# Designing a minibinder against fluoroacetyl-CoA thioesterase

The target was fluoroacetyl-CoA thioesterase from the Colletotrichum gloeosporioides species complex. Its site comprised a stretch of beta sheet with neighbouring loops and helices.

Target sequence: MAMSALGIDTSSSASFRVKPTDLASAISTDPQDEFPSVFATSGLVTILKITSVRVLKPYLEPGQLSVGVTVDVSHTAPTPGDALVTAEATYKAKEGKRFVFDVLASNEGARFGVAVHKRAVVDAQRLLVGAKKRVADSPSQSA

Starting binder, 86 residues: GDEEDEEEEEMLEMIAVTEAAMDQYLVRLLKKVKKAPVAGARLRIEFLYFRDPKGRPRLKAKVEVRPLDSDEIIRAKTFDIDELLS

Folding the sequences together gives this model.
């Protein structure tokens, strides 16, 4: 499908098991950090991003991909290891080239995260042309 | 206009090149802020695009931490993408 077919309120839902490696305590390399054994905010950012990508993916044409431009997330309650969490992303608006998503994260119905996430679509061929141009504009000074 | 569209597209292309590296080091980014590793805060992450004095495009990540119930910024830090990879 084409991006023009993406309608407001199109949504996607995904479930994630909180693994030991997703815990803030697993991230700490300094005992003074004293990070607890609960779901890290970095893990919340990851699942809201994955879920938002799933909203866009059916509408991307061959050669298109999306990139995350902003994240604005409220991490409102701690979530323990081994919890089954659910993220739900809903397309709410387009601001220029940016697609705006509301994302909710819950642990068995109890909300623990609320976010606004913005993504833009890029053409892989244009990205490749831009990368080649940057290389060509960098003079080779070997000699 | 067309010049603004070209700058926006250049910024997005730079973000696409760096996003996978950013995901890999997101934990390090949040640790450097020290206020957002777990529940209890509102976190905003955005890219900042600019040109350095030699005209070369540069990309930074800006991280802002706020209380859950206020727009007051508790902590703000801006990171060069190279610092995130080091």
């Amino acid at each position: 499908m084409a991006m023009s077919a993406l309608g407001i309120d199109t949504s996607s839902s995904a479930s994630f098991r909180v693994k030991p490696t997703d815990l803030a305590s697993a991230i700490s390399t300094d005992p003074q950090d004293e990070f607890p054994s609960v779901f890290a905010t970095s893990g919340l950012v990851t699942i809201l991003k994955i879920t938002s990508v799933r909203v866009l993916k059916p509408y991307l044409e061959p050669g298109q991909l999306s990139v995350g431009v902003t994240v604005d997330v409220s991490h409102t309650a701690p979530t323990p290891g081994d919890a089954l969490v659910t993220a739900e992303a809903t397309y709410k608006a387009k601001e220029g080239k940016r697609f705006v998503f509301d994302v909710l994260a819950s642990n068995e119905g109890a909300r623990f995260g609320v976010a606004v996430h913005k993504r833009a679509v890029v053409d892989a061929q244009r990205l490749l042309v831009g990368a080649k141009k940057r290389v060509a504009d960098s003079p080779s000074q070997s000699a | 206009g067309d010049e603004e569209d070209e700058e926006e597209e250049e910024m997005l292309e730079m973000i696409a090149v760096t996003e996978a590296a950013m995901d890999q080091y997101l934990v390090r980014l949040l640790k450097k802020v020290k206020k957002a590793p777990v529940a209890g805060a509102r976190l905003r992450i955005e890219f900042l695009y600019f040109r350095d004095p030699k005209g070369r495009p540069r990309l930074k990540a800006k991280v802002e931490v706020r209380p859950l119930d206020s727009d007051e910024i508790i902590r703000a830090k801006t990171f060069d993408i190279d610092e995130l990879l080091s």

The binder's first helix lay across the site, and a loop led into its first strand, which paired with the target strand around V71 to H75. All structures and outcomes here were computed, with predictions rather than experiments deciding each comparison. Each variant was made from the current lead, initially the starting binder, and judged against it.

## 1. Positions 6 and 9

The binder's E to Q at position 6 and E to D at position 9 honestly looked like a wash in the prediction. Binder residues 6 and 13 lost their salt bridges to target R126, while residue 9 switched its bridge from target K97 to R126, perhaps compensating. The starting binder remained the current lead.

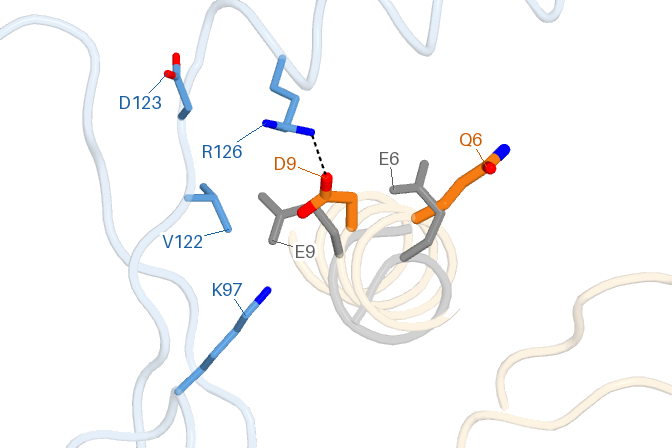
E to Q at position 6 and E to D at position 9, with old side chains gray, new ones orange, and target K97, V122, D123 and R126 blue. In every panel, a dashed line is a polar contact in that particular model; the description keeps to bonds found in a majority of the models.

## 2. Positions 37 and 45

Following P to A at position 37 and I to L at position 45, predicted affinity turned out higher. A37 kept proline's contacts with target F35 and T41 and added backbone hydrogen bonding to T41, plausibly through the amide hydrogen that proline lacks. L45 kept the backbone bond to target V71 and also packed against it. Either mutation could have been responsible, and both entered the current lead.

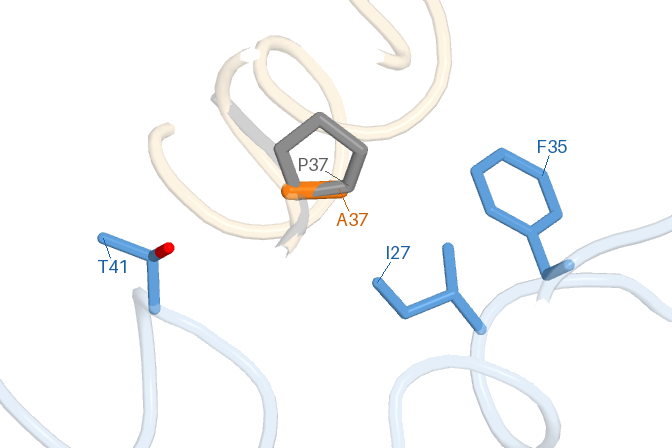
P to A at position 37, with target I27, F35 and T41.

## 3. Positions 37 and 44

With A to Q at position 37 and R to P at position 44, the binder's hold was predicted to loosen sharply. Q37 retained alanine's contacts and also reached target A40. P44 touched target D72 but could not replace arginine's salt bridge to it. Proline also fits beta strands poorly, making it the likelier cause.

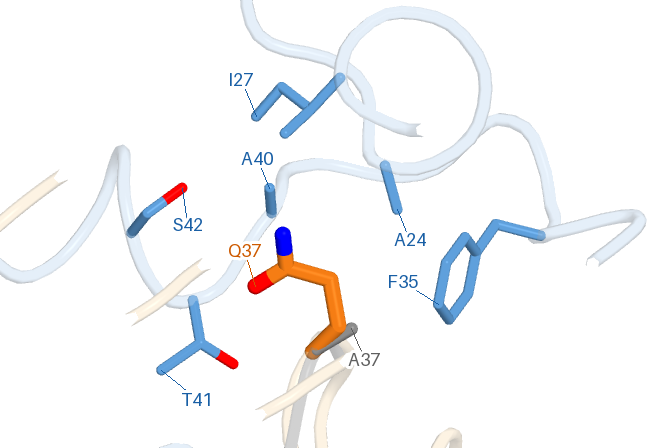
A to Q at position 37, with target F35, A40 and T41.

## 4. Positions 27 and 43

The variant with V to L at position 27 and L to Y at position 43 looked like a step backward in the model. Residue 27 still only grazed target I27 and S42. Y43 kept leucine's contacts with target V73 and reached V45 and V71, but binder L45 lost its packing on V71. The larger ring may have crowded its neighbour.

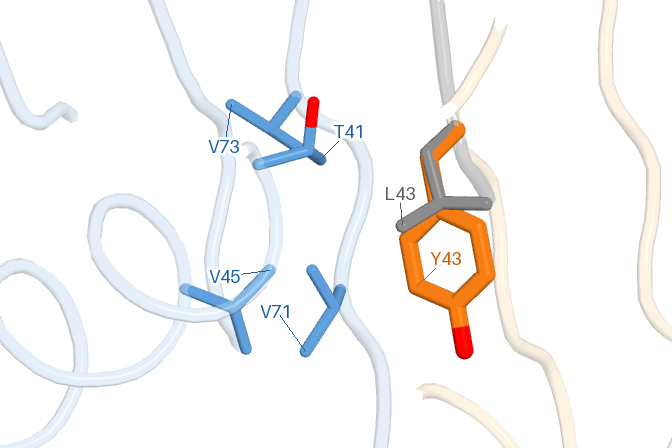
L to Y at position 43, with target T41, V45, V71 and V73.

## 5. Positions 43 and 47

After L to E at position 43 and F to K at position 47, computed affinity came out far lower. The old side chains had rested on target V73 and V69, respectively. The variant could not be placed reliably, so its contacts were unknown, but burying charges against valines would probably be costly.

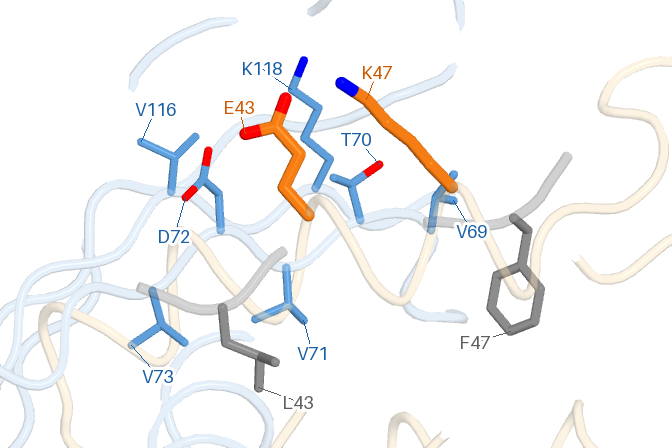
L to E at position 43 and F to K at position 47, laid onto the current lead's pose, with target V69, V71 and V73.

## 6. Positions 39 and 42

Given A to Q at position 39 and R to Y at position 42, the modelled hold loosened greatly. A39 had nestled against target H75, A77 and P78, whereas Q39 found no lasting partner, perhaps being too long or polar. Y42 replaced the salt bridge to target D72 with a hydrogen bond and packing, so either change could have mattered.

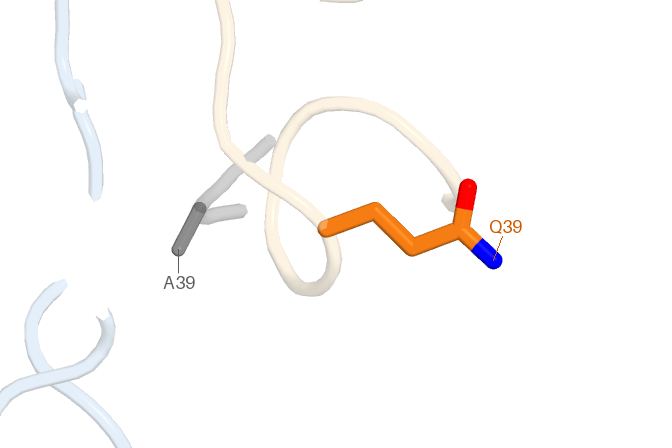
A to Q at position 39, with the old binder laid onto the new pose and no target residue near enough to draw.

## 7. Positions 42 and 43

R to F at position 42 with L to P at position 43 looked, frankly, like a large predicted setback. No trustworthy arrangement of the complex emerged. Phenylalanine cannot reproduce the salt bridge to target D72, and proline may have disrupted the backbone pairing with target V73.

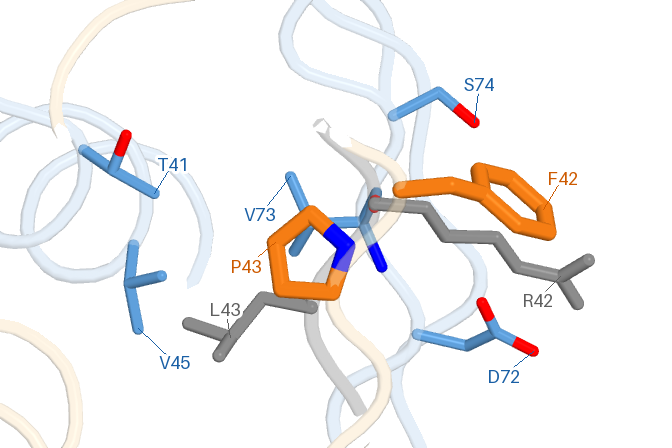
R to F at position 42 and L to P at position 43, with target D72, V73 and S74.

## 8. Positions 8 and 46

Following E to W at position 8 and E to Y at position 46, predicted affinity was essentially unchanged. W8 extended its packing from target K97 to R98 and A120, and residue 46 stayed against target T70. Binder R44 lost its salt bridge to target D72. The broader contact brought no net benefit, and neither mutation was kept.

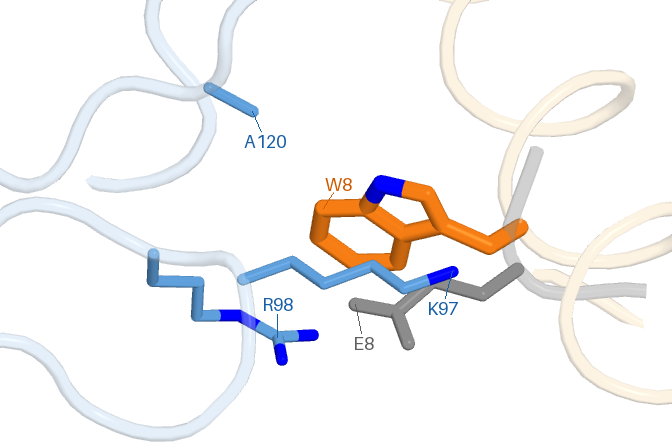
E to W at position 8, with target K97, R98 and A120.

## 9. Positions 13 and 68

With E to I at position 13 and L to K at position 68, the hold was expected to loosen. I13 still touched target L127 but gave up packing and charge pairing with R126. K68 gained a hydrogen bond to the backbone of target T76 but left S74. Variant 1 had tolerated losing residue 13's salt bridge, so lost packing may have contributed here.

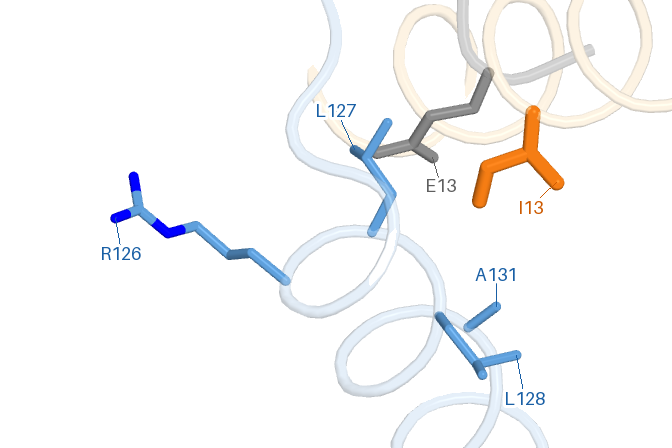
E to I at position 13, with target R126 and L127.

## 10. Positions 43 and 46

The variant carrying L to K at position 43 and E to Q at position 46 looked like a step backward in the prediction. Q46 stayed on target T70. K43 preserved backbone pairing but traded packing on target V73 for packing and a hydrogen bond with T41. Like the earlier substitutions, this suggested that position 43 preferred a leucine-like side chain.

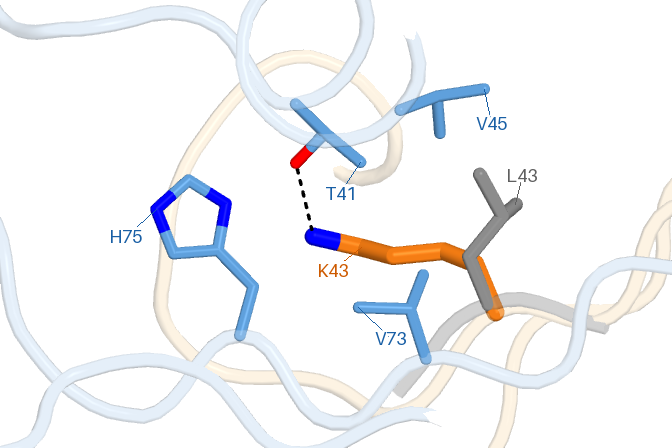
L to K at position 43, with target T41, V45, V73 and H75.

## 11. Positions 45 and 46

After L to N at position 45 and E to S at position 46, computed affinity turned out lower. N45 exchanged packing on target V71 for a side-chain hydrogen bond to its backbone, and the shorter S46 scarcely reached target T70. The new polar bond apparently did not repay the lost packing.

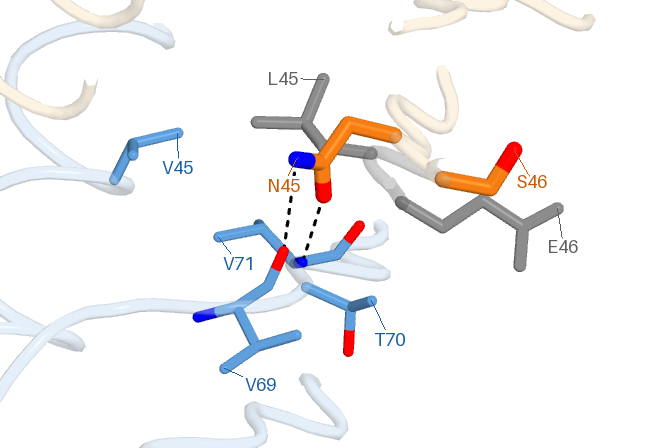
L to N at position 45 and E to S at position 46, with target T70 and V71.

## 12. Positions 40 and 47

With G to N at position 40 and F to I at position 47 present, the modelled grip weakened. Their backbone bonds to target H75 and V69 survived, but I47 lacked the ring's packing on V69. That loss, or a need for glycine's flexibility at the start of the strand, could explain the result.

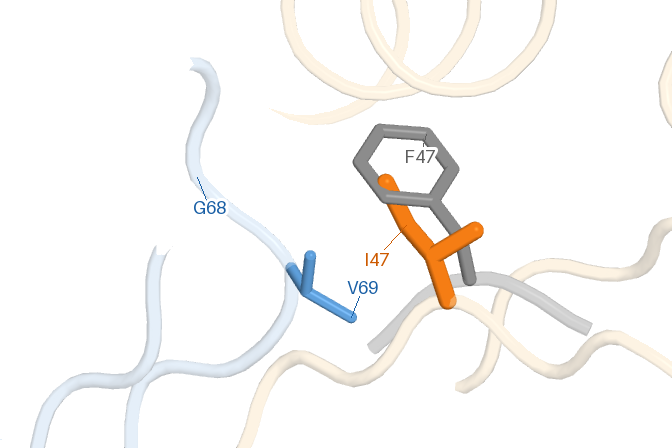
F to I at position 47, with target G68 and V69.

## 13. Positions 41 and 45

A to R at position 41 with L to P at position 45 looked like a predicted step backward. Both positions kept their contacts, with target H75 and V71 respectively, so the contacts did not explain the decline. Proline may have strained the strand.

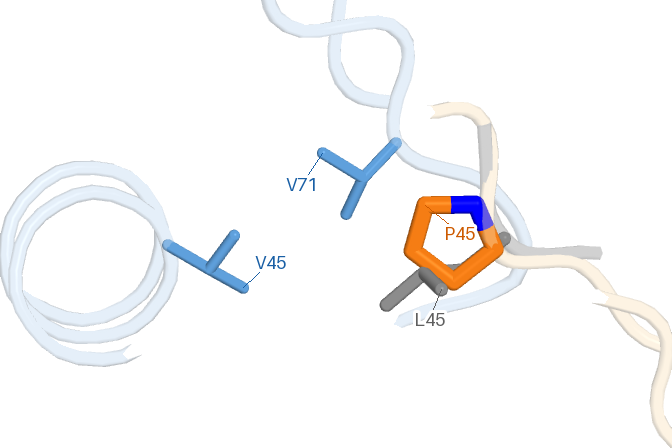
L to P at position 45, with target V45 and V71.

## 14. Positions 44 and 45

Following R to M at position 44 and L to K at position 45, predicted affinity fell. M44 touched target D72 without the former salt bridge. K45 maintained contact with target V71 but brought a positive charge near target K49, probably causing repulsion.

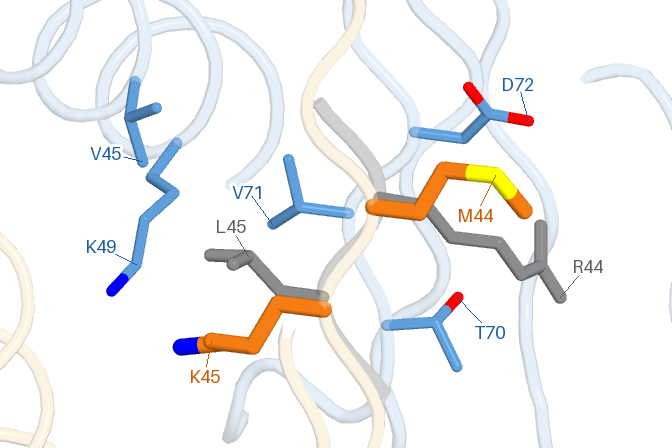
R to M at position 44 and L to K at position 45, with target K49, V71 and D72.

## 15. Positions 36 and 37

Given A to S at position 36 and A to T at position 37, the hold was predicted to loosen. The loop kept its backbone bonds to target T41 and its packing on F35. Elsewhere, binder K31 left target I27 and binder L26 met target S42. These small shifts offered no clear explanation.

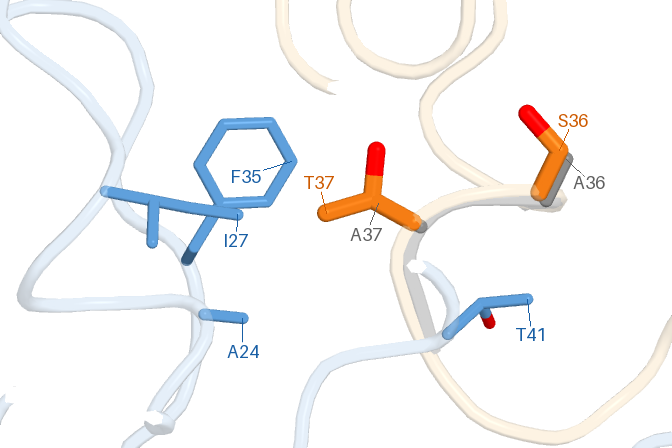
A to S at position 36 and A to T at position 37, with target I27, F35 and T41.

## 16. Positions 19 and 45

The variant with E to T at position 19 and L to E at position 45 looked like a setback in the model. E19 had formed salt bridges with target K49 and R119 and a hydrogen bond to the G68 backbone, while T19 made no stable contact. E45 lost packing on target V71, and binder D23 lost its bridge to K49. Both helix and strand may therefore have paid a price.

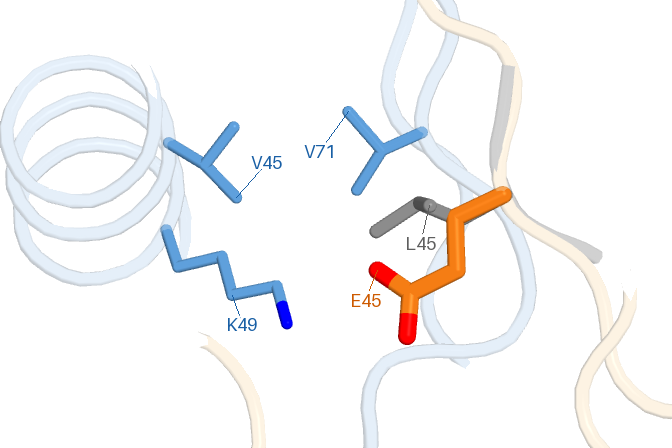
L to E at position 45, with target V45, K49 and V71.

## 17. Positions 12 and 27

After L to F at position 12 and V to P at position 27, computed affinity turned out higher. L12 had touched target A120 and V122, whereas F12 lay against V69, K97, R98 and A120. An aromatic ring plausibly suited this patch, since lysine and arginine offer long hydrocarbon stems. P27 only brushed target I27, but proline can bend a helix, so it may also have contributed. Both mutations joined the current lead.

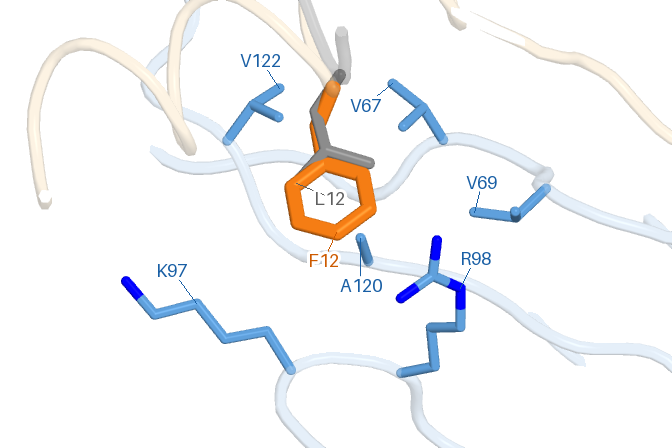
L to F at position 12, with target V69, K97, R98, A120 and V122.

## 18. Positions 17 and 39

With V to Q at position 17 and A to P at position 39, the predicted grip held about steady. V17 had hardly reached the target, while Q17 packed against its L127 and A131 and hydrogen bonded to R134 and the L127 backbone. P39 kept alanine's contacts and added target V38. Losses elsewhere, including binder E19's packing on target G68, may have offset these gains. Neither mutation was kept.

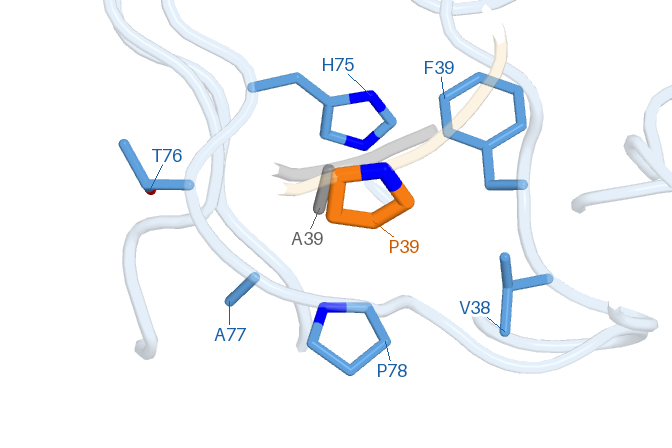
A to P at position 39, with target V38, H75, A77 and P78.

## What this target wants from a binder

Variant 17 was the best design, predicted to bind far better than the start. It carried L to F at position 12, V to P at position 27, P to A at position 37 and I to L at position 45.

Final sequence: GDEEDEEEEEMFEMIAVTEAAMDQYLPRLLKKVKKAAVAGARLRLEFLYFRDPKGRPRLKAKVEVRPLDSDEIIRAKTFDIDELLS

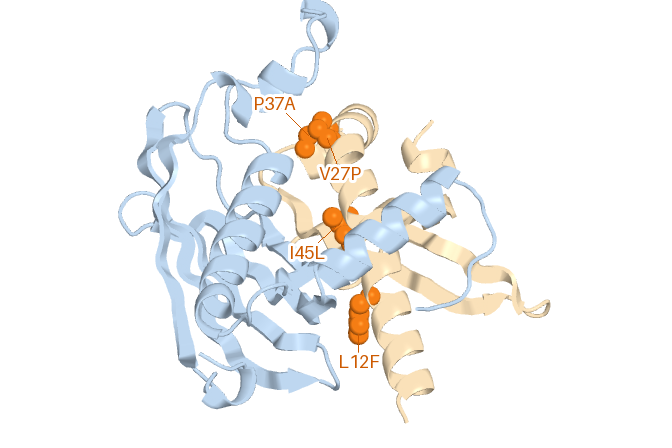
The final complex, with the target pale blue, the binder pale orange and side chains differing from the start as orange spheres.

Because mutations came in pairs, individual preferences remained inferences. The predictions favored a binder strand paired with target V69 to H75, carrying hydrophobic L43, L45 and F47 opposite the valines and R42 and R44 beside target D72. In the preceding binder loop, they favored alanines at 36 and 37, with backbone bonds to target T41, and a compact alanine or proline at 39.

Along the binder helix, they favored F12, together with P27, and retained acidic residues facing target K49 (E19 and D23) and R126 (E6, E9 and E13). They argued against proline at binder positions 43 to 45, charged or polar replacements at 43, 45 and 47, and assuming that extra contacts alone would improve a design.